# Side-chain changes in an antibody Fv modelled against a Bacillota Nudix hydrolase domain

A tryptophan set in a loop was the most distinctive residue of the site examined here. The target was a Nudix hydrolase domain-containing protein from Bacillota, and the binder was an antibody Fv. All structures and outcomes were computed, and none was tested by experiment.

Target sequence: MKRDFAVAVKAIIVNKDKVLLLHRSKKEMESSYINRREPWDLPGGGLRFFENCPNGLLREIEEETGIIAKIIEPFNVYDVIKSNIHLTIITYICECDTYNVYLSSEHDAFYWLTLDEVRNSNIPKWLKREFEAALKKLK

Starting Fv: VH: QVQLQESGAEVMKPGASVKISCKATGYDLEYYRMEWMKQRPGGGLEYIGEIQPYFGIIYYNEKFKGKATFTADTSSNTAYMQLSSLTSEDSAVYYCARLNGSQDYWGQGTTLTVSS VL: DIELTQSPATLSVTPGDSVSLSCRASQSVGRYLHWYQQKSHEPPRLLIKYASIRASGIPSRFSGSGSGTDFTLSINSVETEDFGMYFCGQNSQRVITFGGGTKLEIK

Structure prediction before any mutation:
């Protein structure tokens, strides 16, 4: 039996009063280890073996969104454990100066959401809490 | 194979209301913003507004507040725009569109003629 | 609202000519400027998205350039199928706006 260990880094990107939310492409959802049915995503991805978390995060943000972000702080750590993979996910609060997003093939839509829009949505509760905390942290 | 199919042409009398449908195939409309546009004969495009069903976000361009009403039925994968209190100024072609992301998808257009 | 001013209003050219169409925004739209072609009785056809990225299936003779407020659509060696209306549109803000159009017609 082959069991893998991996680390992914994800960004809660804030610009002024909004946070960035991505929609996963059909192809990306079908290949997912975490949740093949969850359409919502944060910028980020798996670390390469010789890559530290900050550099991996900034690389993934730029590759997936075209954004050059500033890391503010790590925020949360959680795990997804499946029969053949243990994925540890580290989230970061990040900031940027632009609303311009240029998506890679992994995502097919994006949204800049205000706090009220987050609160009124049906996105997962854990994601609501992460967005609310990031927006309050950065005013 | 994303496609947006609008309802057929309408001829209406002043003061009536009309409801234009936009059926999406090839994707779940619930998760995407949908825009609505107006184009008068020989004229340019005007943005009426947009709906995002998942987030419950509905925005109307100020010019169209009270004129247009957006709804969506996620079970039938269909978006709707209702135009009320029709006048001759409402005679135009109306488009639904999905413009969020790397590609654009446009409906074929619904021609509305308002005449007495 | 962001105004988009297109010029010229009409371009009369012979097939084989190369042309440039201009779109100017009243304030910066970054790269959120898109170019469309529209034939009679058809919906707009996306040519260029995000100022410079050709849409799927669009011939390489179409190219876009610019950022901020000044944008150009270039057509290298116009073909007979290219005659029609051309619009720029922007969605950098909530209210989407379009230019008045440039008519490309045969000389």
């Amino acid at each position: 039996m082959k069991r893998d260990f991996a680390v992914a880094v994800k960004a809660i990107i804030v610009n002024k009063d909004k946070v960035l939310l991505l929609h996963r492409s059909k192809k990306e959802m079908e290949s997912s280890y975490i949740n093949r049915r969850e359409p919502w995503d944060l910028p980020g991805g798996g670390l390469r073996f010789f890559e530290n978390c900050p550099n991996g995060l900034l690389r993934e943000i730029e590759e997936e969104t075209g954004i050059i972000a500033k890391i503010i702080e790590p925020f949360n750590v959680y795990d997804v454990i499946k029969s053949n993979i243990h994925l540890t996910i580290i989230t970061y609060i990040c900031e940027c100066d632009t609303y311009n997003v240029y998506l890679s093939s992994e995502h097919d839509a994006f949204y800049w959401l205000t706090l009220d829009e987050v609160r009124n949505s049906n996105i997962p509760k854990w994601l609501k809490r992460e967005f609310e905390a990031a927006l309050k942290k950065l005013k | 194979q994303v496609q947006l199919q609008e309802s057929g042409a309408e001829v209406m009398k002043p003061g009536a209301s009309v409801k234009i449908s936009c059926k999406a195939t090839g994707y779940d409309l619930e998760y995407y913003r949908m825009e609505w546009m107006k184009q008068r004969p020989g004229g340019g495009l005007e943005y009426i507004g947009e709906i995002q069903p998942y987030f419950g976000i509905i925005y109307y361009n100020e010019k169209f507040k009270g004129k247009a009403t957006f709804t969506a039925d996620t079970s039938s994968n269909t978006a709707y725009m209702q135009l009320s209190s029709l006048t001759s100024e409402d005679s135009a072609v109306y488009y639904c569109a999905r413009l969020n992301g790397s590609q654009d998808y446009w409906g074929q257009g619904t021609t509305l003629t308002v005449s007495s | 609202d962001i105004e988009l001013t297109q010029s010229p209003a009409t371009l009369s050219v012979t097939p084989g000519d190369s042309v440039s169409l201009s779109c100017r925004a009243s304030q910066s739209v970054g790269r959120y400027l898109h170019w469309y072609q529209q034939k009679s009785h058809e919906p707009p056809r996306l040519l260029i998205k995000y100022a410079s990225i050709r849409a799927s299936g669009i011939p390489s003779r179409f190219s876009g350039s610019g950022s901020g407020t000044d944008f150009t659509l270039s057509i290298n060696s116009v073909e007979t199928e290219d005659f029609g209306m051309y619009f720029c549109g922007q969605n950098s803000q909530r209210v989407i706006t379009f230019g008045g159009g440039t008519k490309l017609e045969i000389k």

The prefixes H: and L: mark the binder's heavy and light chains, and unprefixed residues belong to the target. Numbering is sequential along each chain and follows no antibody scheme. Each change was made on the running best, initially the starting Fv, which had no reliably modelled binding orientation.

## Trial 1: L:Y32F

Versus the running best, the L:Y32F variant was predicted to be the stronger binder. With the hydroxyl removed from this CDR-L1 ring, the Fv took up a defined pose in which L:F32 lay against the loop residues N100 and V101. A nonpolar ring may have suited that surface, although the uncertain starting pose prevented a direct comparison. The change was carried forward.

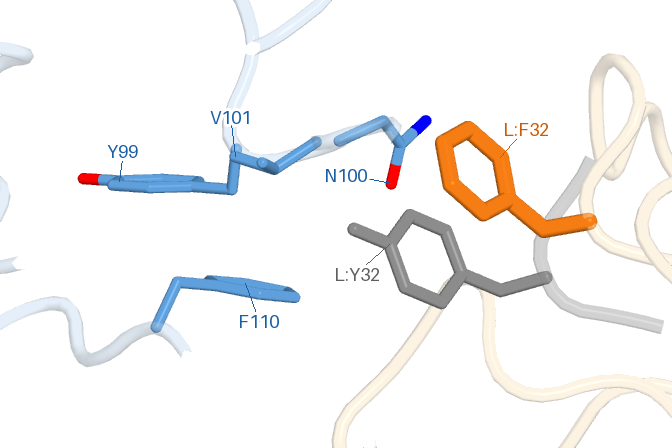
L:Y32F beside N100 and V101, with the old side chain in gray, the new one in orange and target residues in blue. Each close-up shows one of several predicted models, with close polar atoms joined by dashes; the text counts only contacts that most of the models share.

## Trial 2: H:S102Q

H:S102Q likely favored complex formation, and by a large margin. The serine in CDR-H3 had made no consistent contact, whereas glutamine hydrogen-bonded to the backbone of L103 and S104. Its greater length presumably brought a polar group within reach of the loop's main chain. The change was kept.

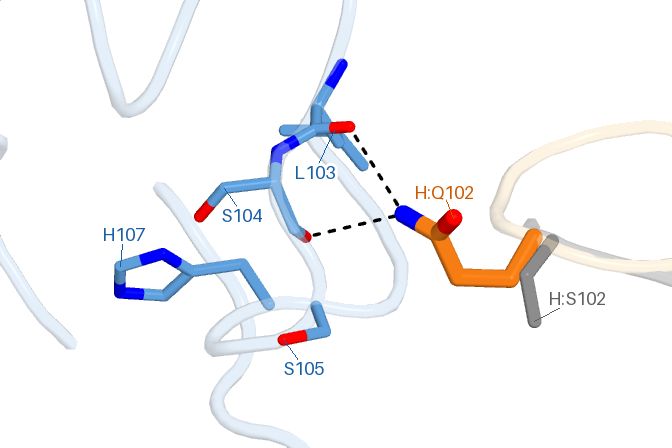
H:S102Q with L103, S104, S105 and H107.

## Trial 3: H:F55L

When H:F55L was applied, predicted binding weakened sharply. The CDR-H2 phenylalanine had nestled among L21, W40, Y111, L113, S121 and I123, and with leucine the Fv could no longer be placed reliably. Leucine is also hydrophobic but probably lacked the size and flat face to fill this largely nonpolar pocket. H:F55 was retained.

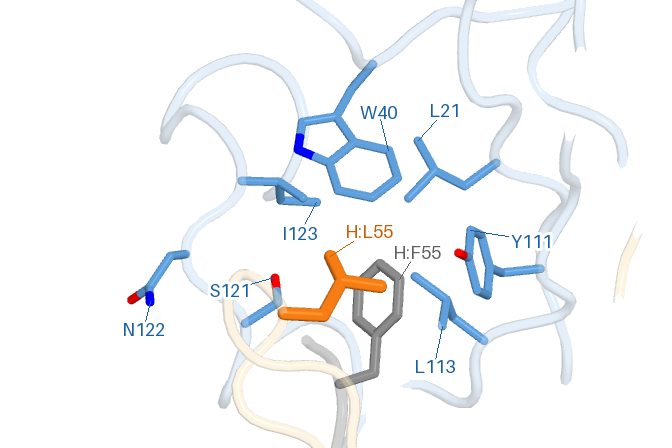
H:F55L among L21, W40, Y111, L113, S121 and I123.

## Trial 4: H:I57K

With H:I57K, predicted affinity stayed about the same. The CDR-H2 isoleucine had rested against the helix residue E117. Lysine preserved that packing and added a salt bridge to E117 and a hydrogen bond to the W112 backbone. The cost of stripping water from charged groups may have offset these additions. The change was not adopted.

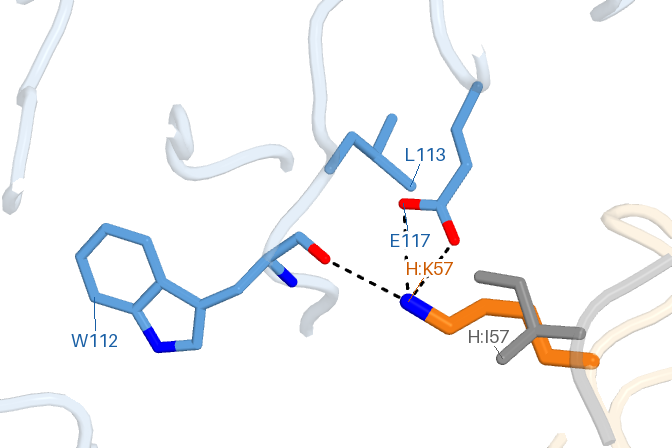
H:I57K with W112, L113 and E117.

## Trial 5: L:R31Y

The L:R31Y variant was computed to be a much weaker binder than the running best. The CDR-L1 arginine had lain against Y102, but tyrosine found no stable contact, and H:R33 also lost its packing on Y111. A rigid, neutral ring may have been a poor substitute for a flexible, charged chain here. L:R31 was kept.

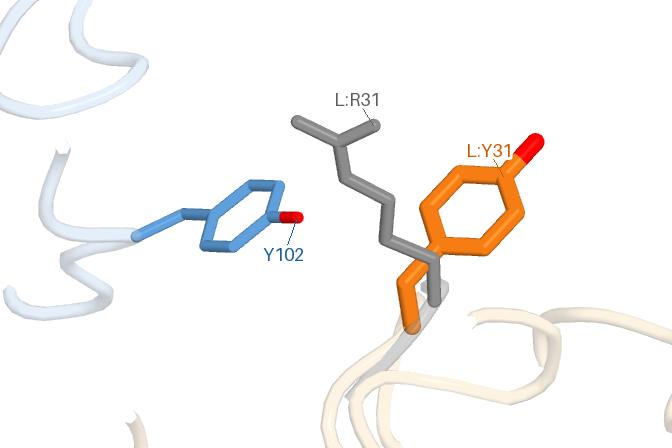
L:R31Y near Y102.

## Trial 6: L:Y50K

L:Y50K likely disfavored complex formation strongly. The CDR-L2 tyrosine had packed against Y102, and the lysine variant gave no dependable pose. Exchanging a broad aromatic surface for a thin, charged chain plausibly deprived the target ring of its partner. The change was discarded.

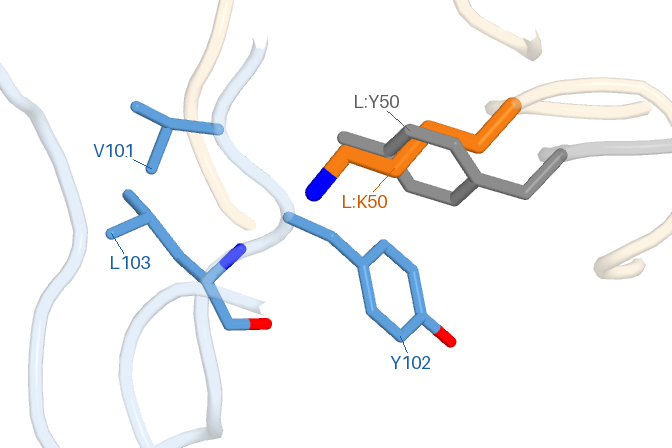
L:Y50K with V101, Y102 and L103.

## Trial 7: H:Q52I

When H:Q52I was applied, modelled binding strengthened. The CDR-H2 glutamine had both hydrogen-bonded to and packed against the strand residue Y111, and isoleucine kept only the packing. H:Y32 also lost its hydrogen bond and packing with H23, and H:R33 its packing on Y111. These losses did not explain the gain, though a branched hydrocarbon may have suited the tyrosine ring better than an amide. The variant became the running best.

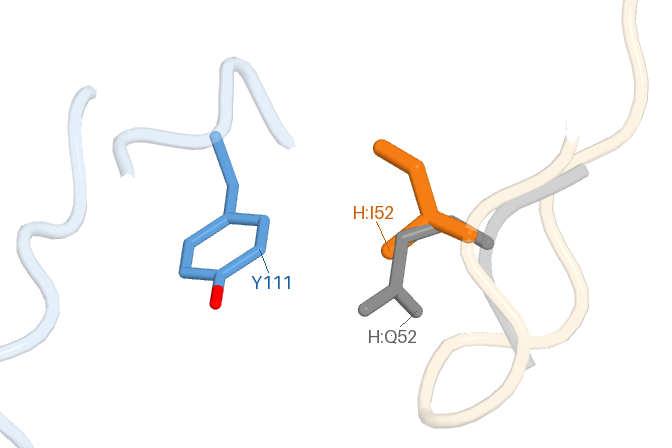
H:Q52I next to Y111.

## Trial 8: H:Y32M

With H:Y32M, predicted affinity decreased steeply. The CDR-H1 tyrosine had hydrogen-bonded to D108 and packed against D108 and A109. Methionine touched H23 instead, and L:I53 lost contact with Y102. Having neither a ring nor a hydroxyl, methionine probably could not serve this acidic stretch of strand. H:Y32 stayed.

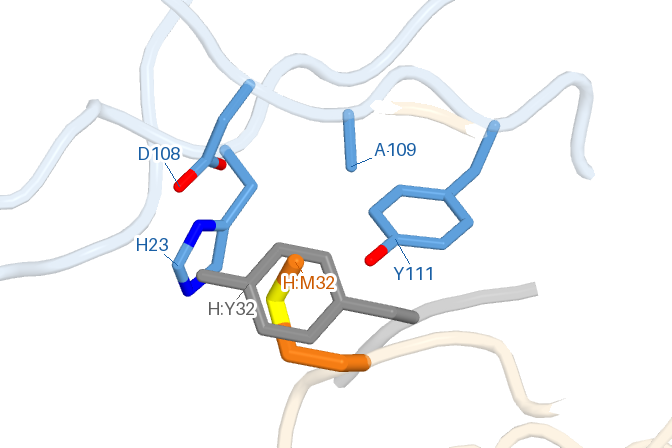
H:Y32M with H23, D108, A109 and Y111.

## Trial 9: H:R33F

Versus the running best, H:R33F was predicted to bind far more weakly. The CDR-H1 arginine had hydrogen-bonded to the F110 backbone, and the phenylalanine variant had no well-defined pose. The strand's main chain apparently called for a hydrogen-bond donor, which a phenyl ring cannot supply. The change was dropped.

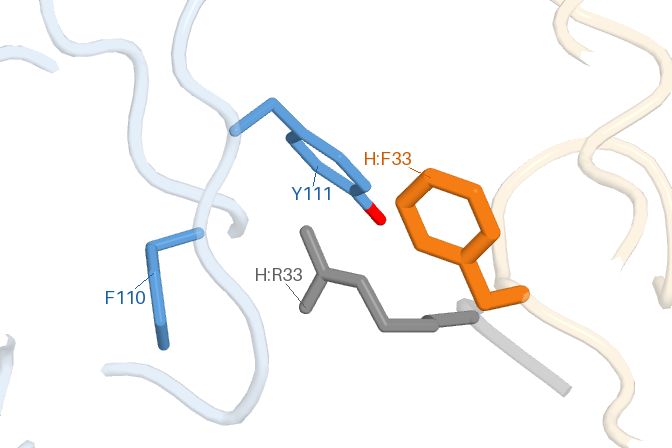
H:R33F beside F110 and Y111.

## Trial 10: L:R31K

L:R31K likely left complex formation essentially unaffected. Like tyrosine in trial 5, lysine lacked the arginine's steady contact with Y102, yet it carried no comparable penalty. That contact therefore seemed dispensable, and positive charge or flexibility may have mattered more. The running best kept arginine.

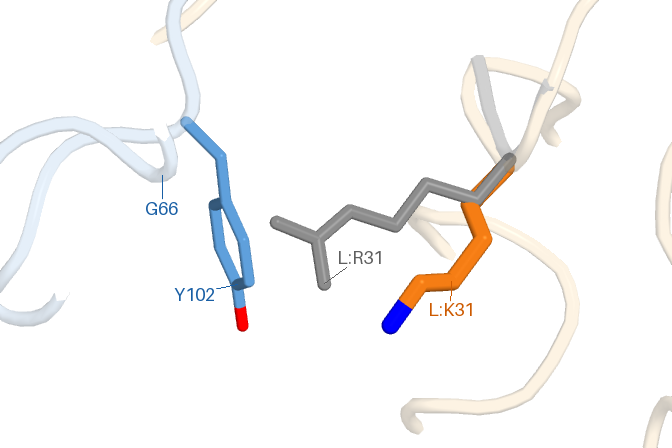
L:R31K with G66 and Y102.

## Trial 11: H:F55L

When H:F55L was applied again, now alongside H:I52, predicted binding weakened greatly. The phenylalanine's packing in the pocket around W40 and Y111 once more gave way to an uncertain pose. The nearby isoleucine evidently did not compensate for the missing ring, and H:F55 remained.

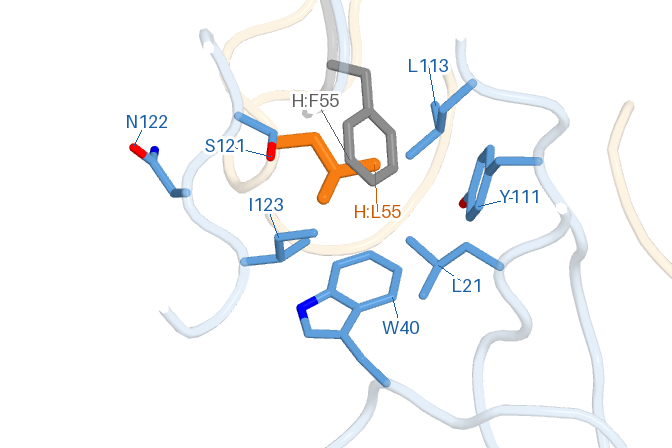
H:F55L with L21, W40, Y111, L113, S121 and I123.

## Trial 12: H:I57T

With H:I57T, computed affinity fell substantially. Threonine replaced the packing against E117 with a hydrogen bond, and H:Q102 regained a bond to the S104 backbone. Isoleucine and lysine had both packed on E117 and fared alike, suggesting that hydrocarbon contact counted for more here than a polar bond. The change was not kept.

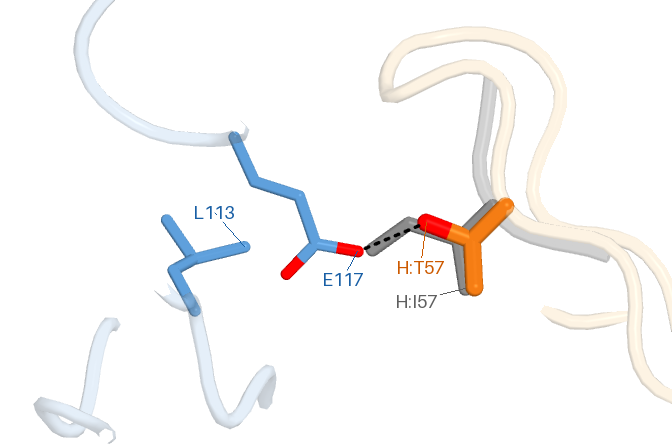
H:I57T near L113 and E117.

## Trial 13: L:Y50R

The L:Y50R variant was predicted to be a far weaker binder than the running best. Arginine still lay against Y102, as tyrosine had, so the contacts alone did not account for the drop. Together with the lysine result, this suggested a preference for an aromatic ring, an intolerance of positive charge, or both. L:Y50 was retained.

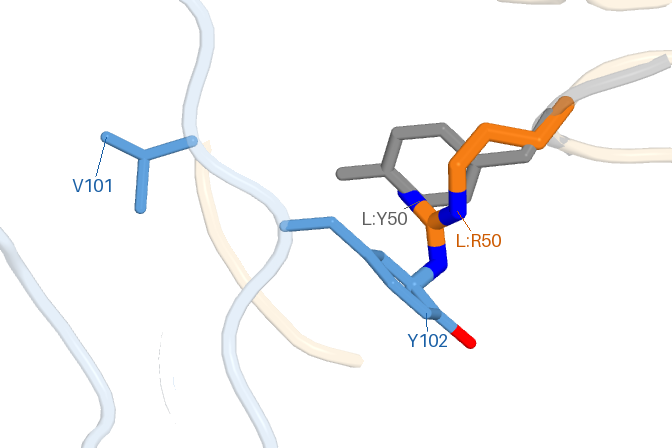
L:Y50R beside V101 and Y102.

## Trial 14: H:F55A

H:F55A likely disfavored complex formation to a large degree. Alanine left only a methyl group where the ring had reached L21, W40 and their neighbors, and no reliable pose emerged. As with leucine, an underfilled pocket was the probable cause. The change was set aside.

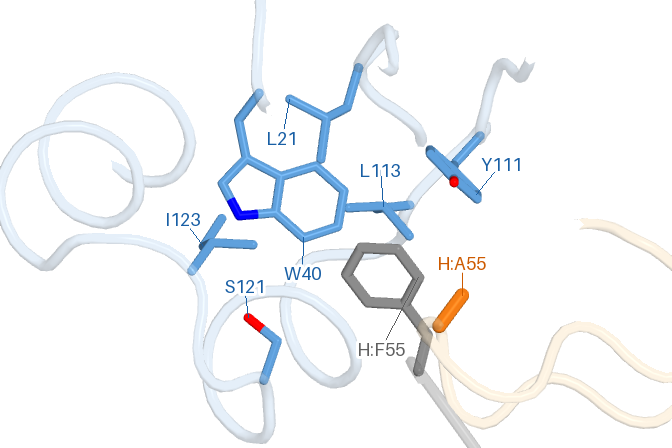
H:F55A, laid onto the earlier design's pose, among L21, W40, Y111, L113, S121 and I123.

## Trial 15: L:F32Y

When L:F32Y restored the original tyrosine, predicted binding weakened greatly. The ring still packed on N100 and V101, and it added contact with Y102 and a hydrogen bond to the V101 backbone. Elsewhere, H:Y32 regained its contacts with H23 and H:Y54 bonded to the I123 backbone, while L:I53 lost Y102 and the L:S92 backbone lost its bond to N100. The hydroxyl may have shifted the Fv into a less favorable fit despite the new contacts. L:F32 was kept.

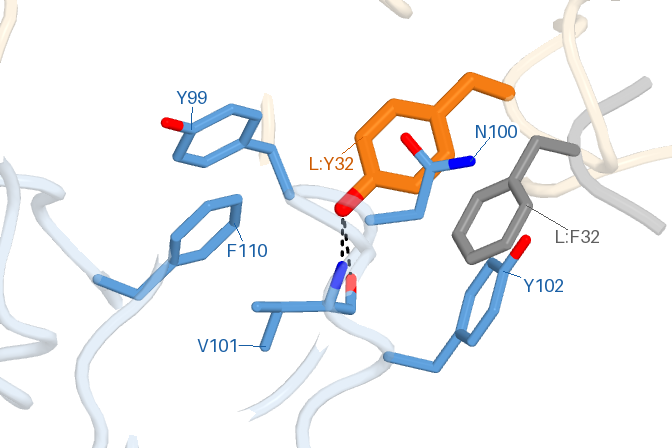
L:F32Y with Y99, N100, V101, Y102 and F110.

## Final design

The best design overall was that of trial 7, carrying L:Y32F, H:S102Q and H:Q52I. It had a confidently modelled interface and was predicted to bind far better than the starting Fv.

Final Fv: VH: QVQLQESGAEVMKPGASVKISCKATGYDLEYYRMEWMKQRPGGGLEYIGEIIPYFGIIYYNEKFKGKATFTADTSSNTAYMQLSSLTSEDSAVYYCARLNGQQDYWGQGTTLTVSS VL: DIELTQSPATLSVTPGDSVSLSCRASQSVGRFLHWYQQKSHEPPRLLIKYASIRASGIPSRFSGSGSGTDFTLSINSVETEDFGMYFCGQNSQRVITFGGGTKLEIK

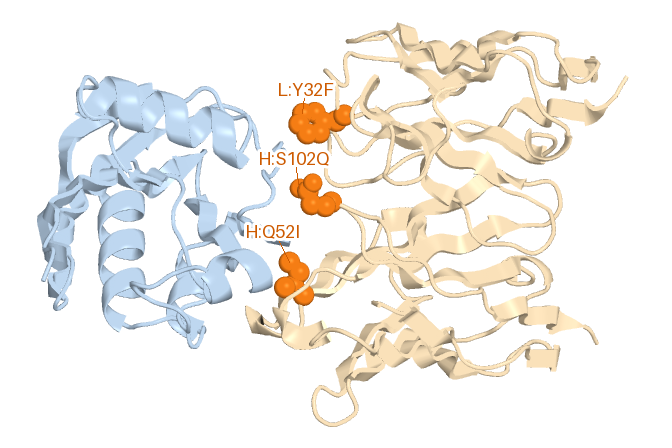
The final complex, with the target in pale blue, the binder in pale orange and the side chains that differ from the start as orange spheres.

## What the target wants from a binder

The predictions favored aromatic side chains at several anchor points: H:F55 in the pocket lined by L21, W40, Y111, L113 and I123, H:Y32 against D108 and A109, and L:Y50 against Y102. At L:32, beside N100 and V101, they preferred phenylalanine to tyrosine in both backgrounds.

They also favored long hydrogen-bond donors facing the target's main chain, namely H:R33 at F110 and H:Q102 at L103. Isoleucine was preferred to glutamine at H:52, against Y111. Either isoleucine or lysine served at H:57, against E117, and either arginine or lysine at L:31. H:Y31 and H:Y54 also packed on W40, and L:R94 sat near the like-charged K18, but these positions were not varied.

The predictions argued against smaller side chains at H:55, positive charges at L:50, methionine at H:32, threonine at H:57, and aromatic rings in place of H:R33 or L:R31. Added hydrogen bonds were an unreliable guide, since they accompanied a large predicted gain at H:102, no benefit with H:K57, and large losses with H:T57 and L:Y32.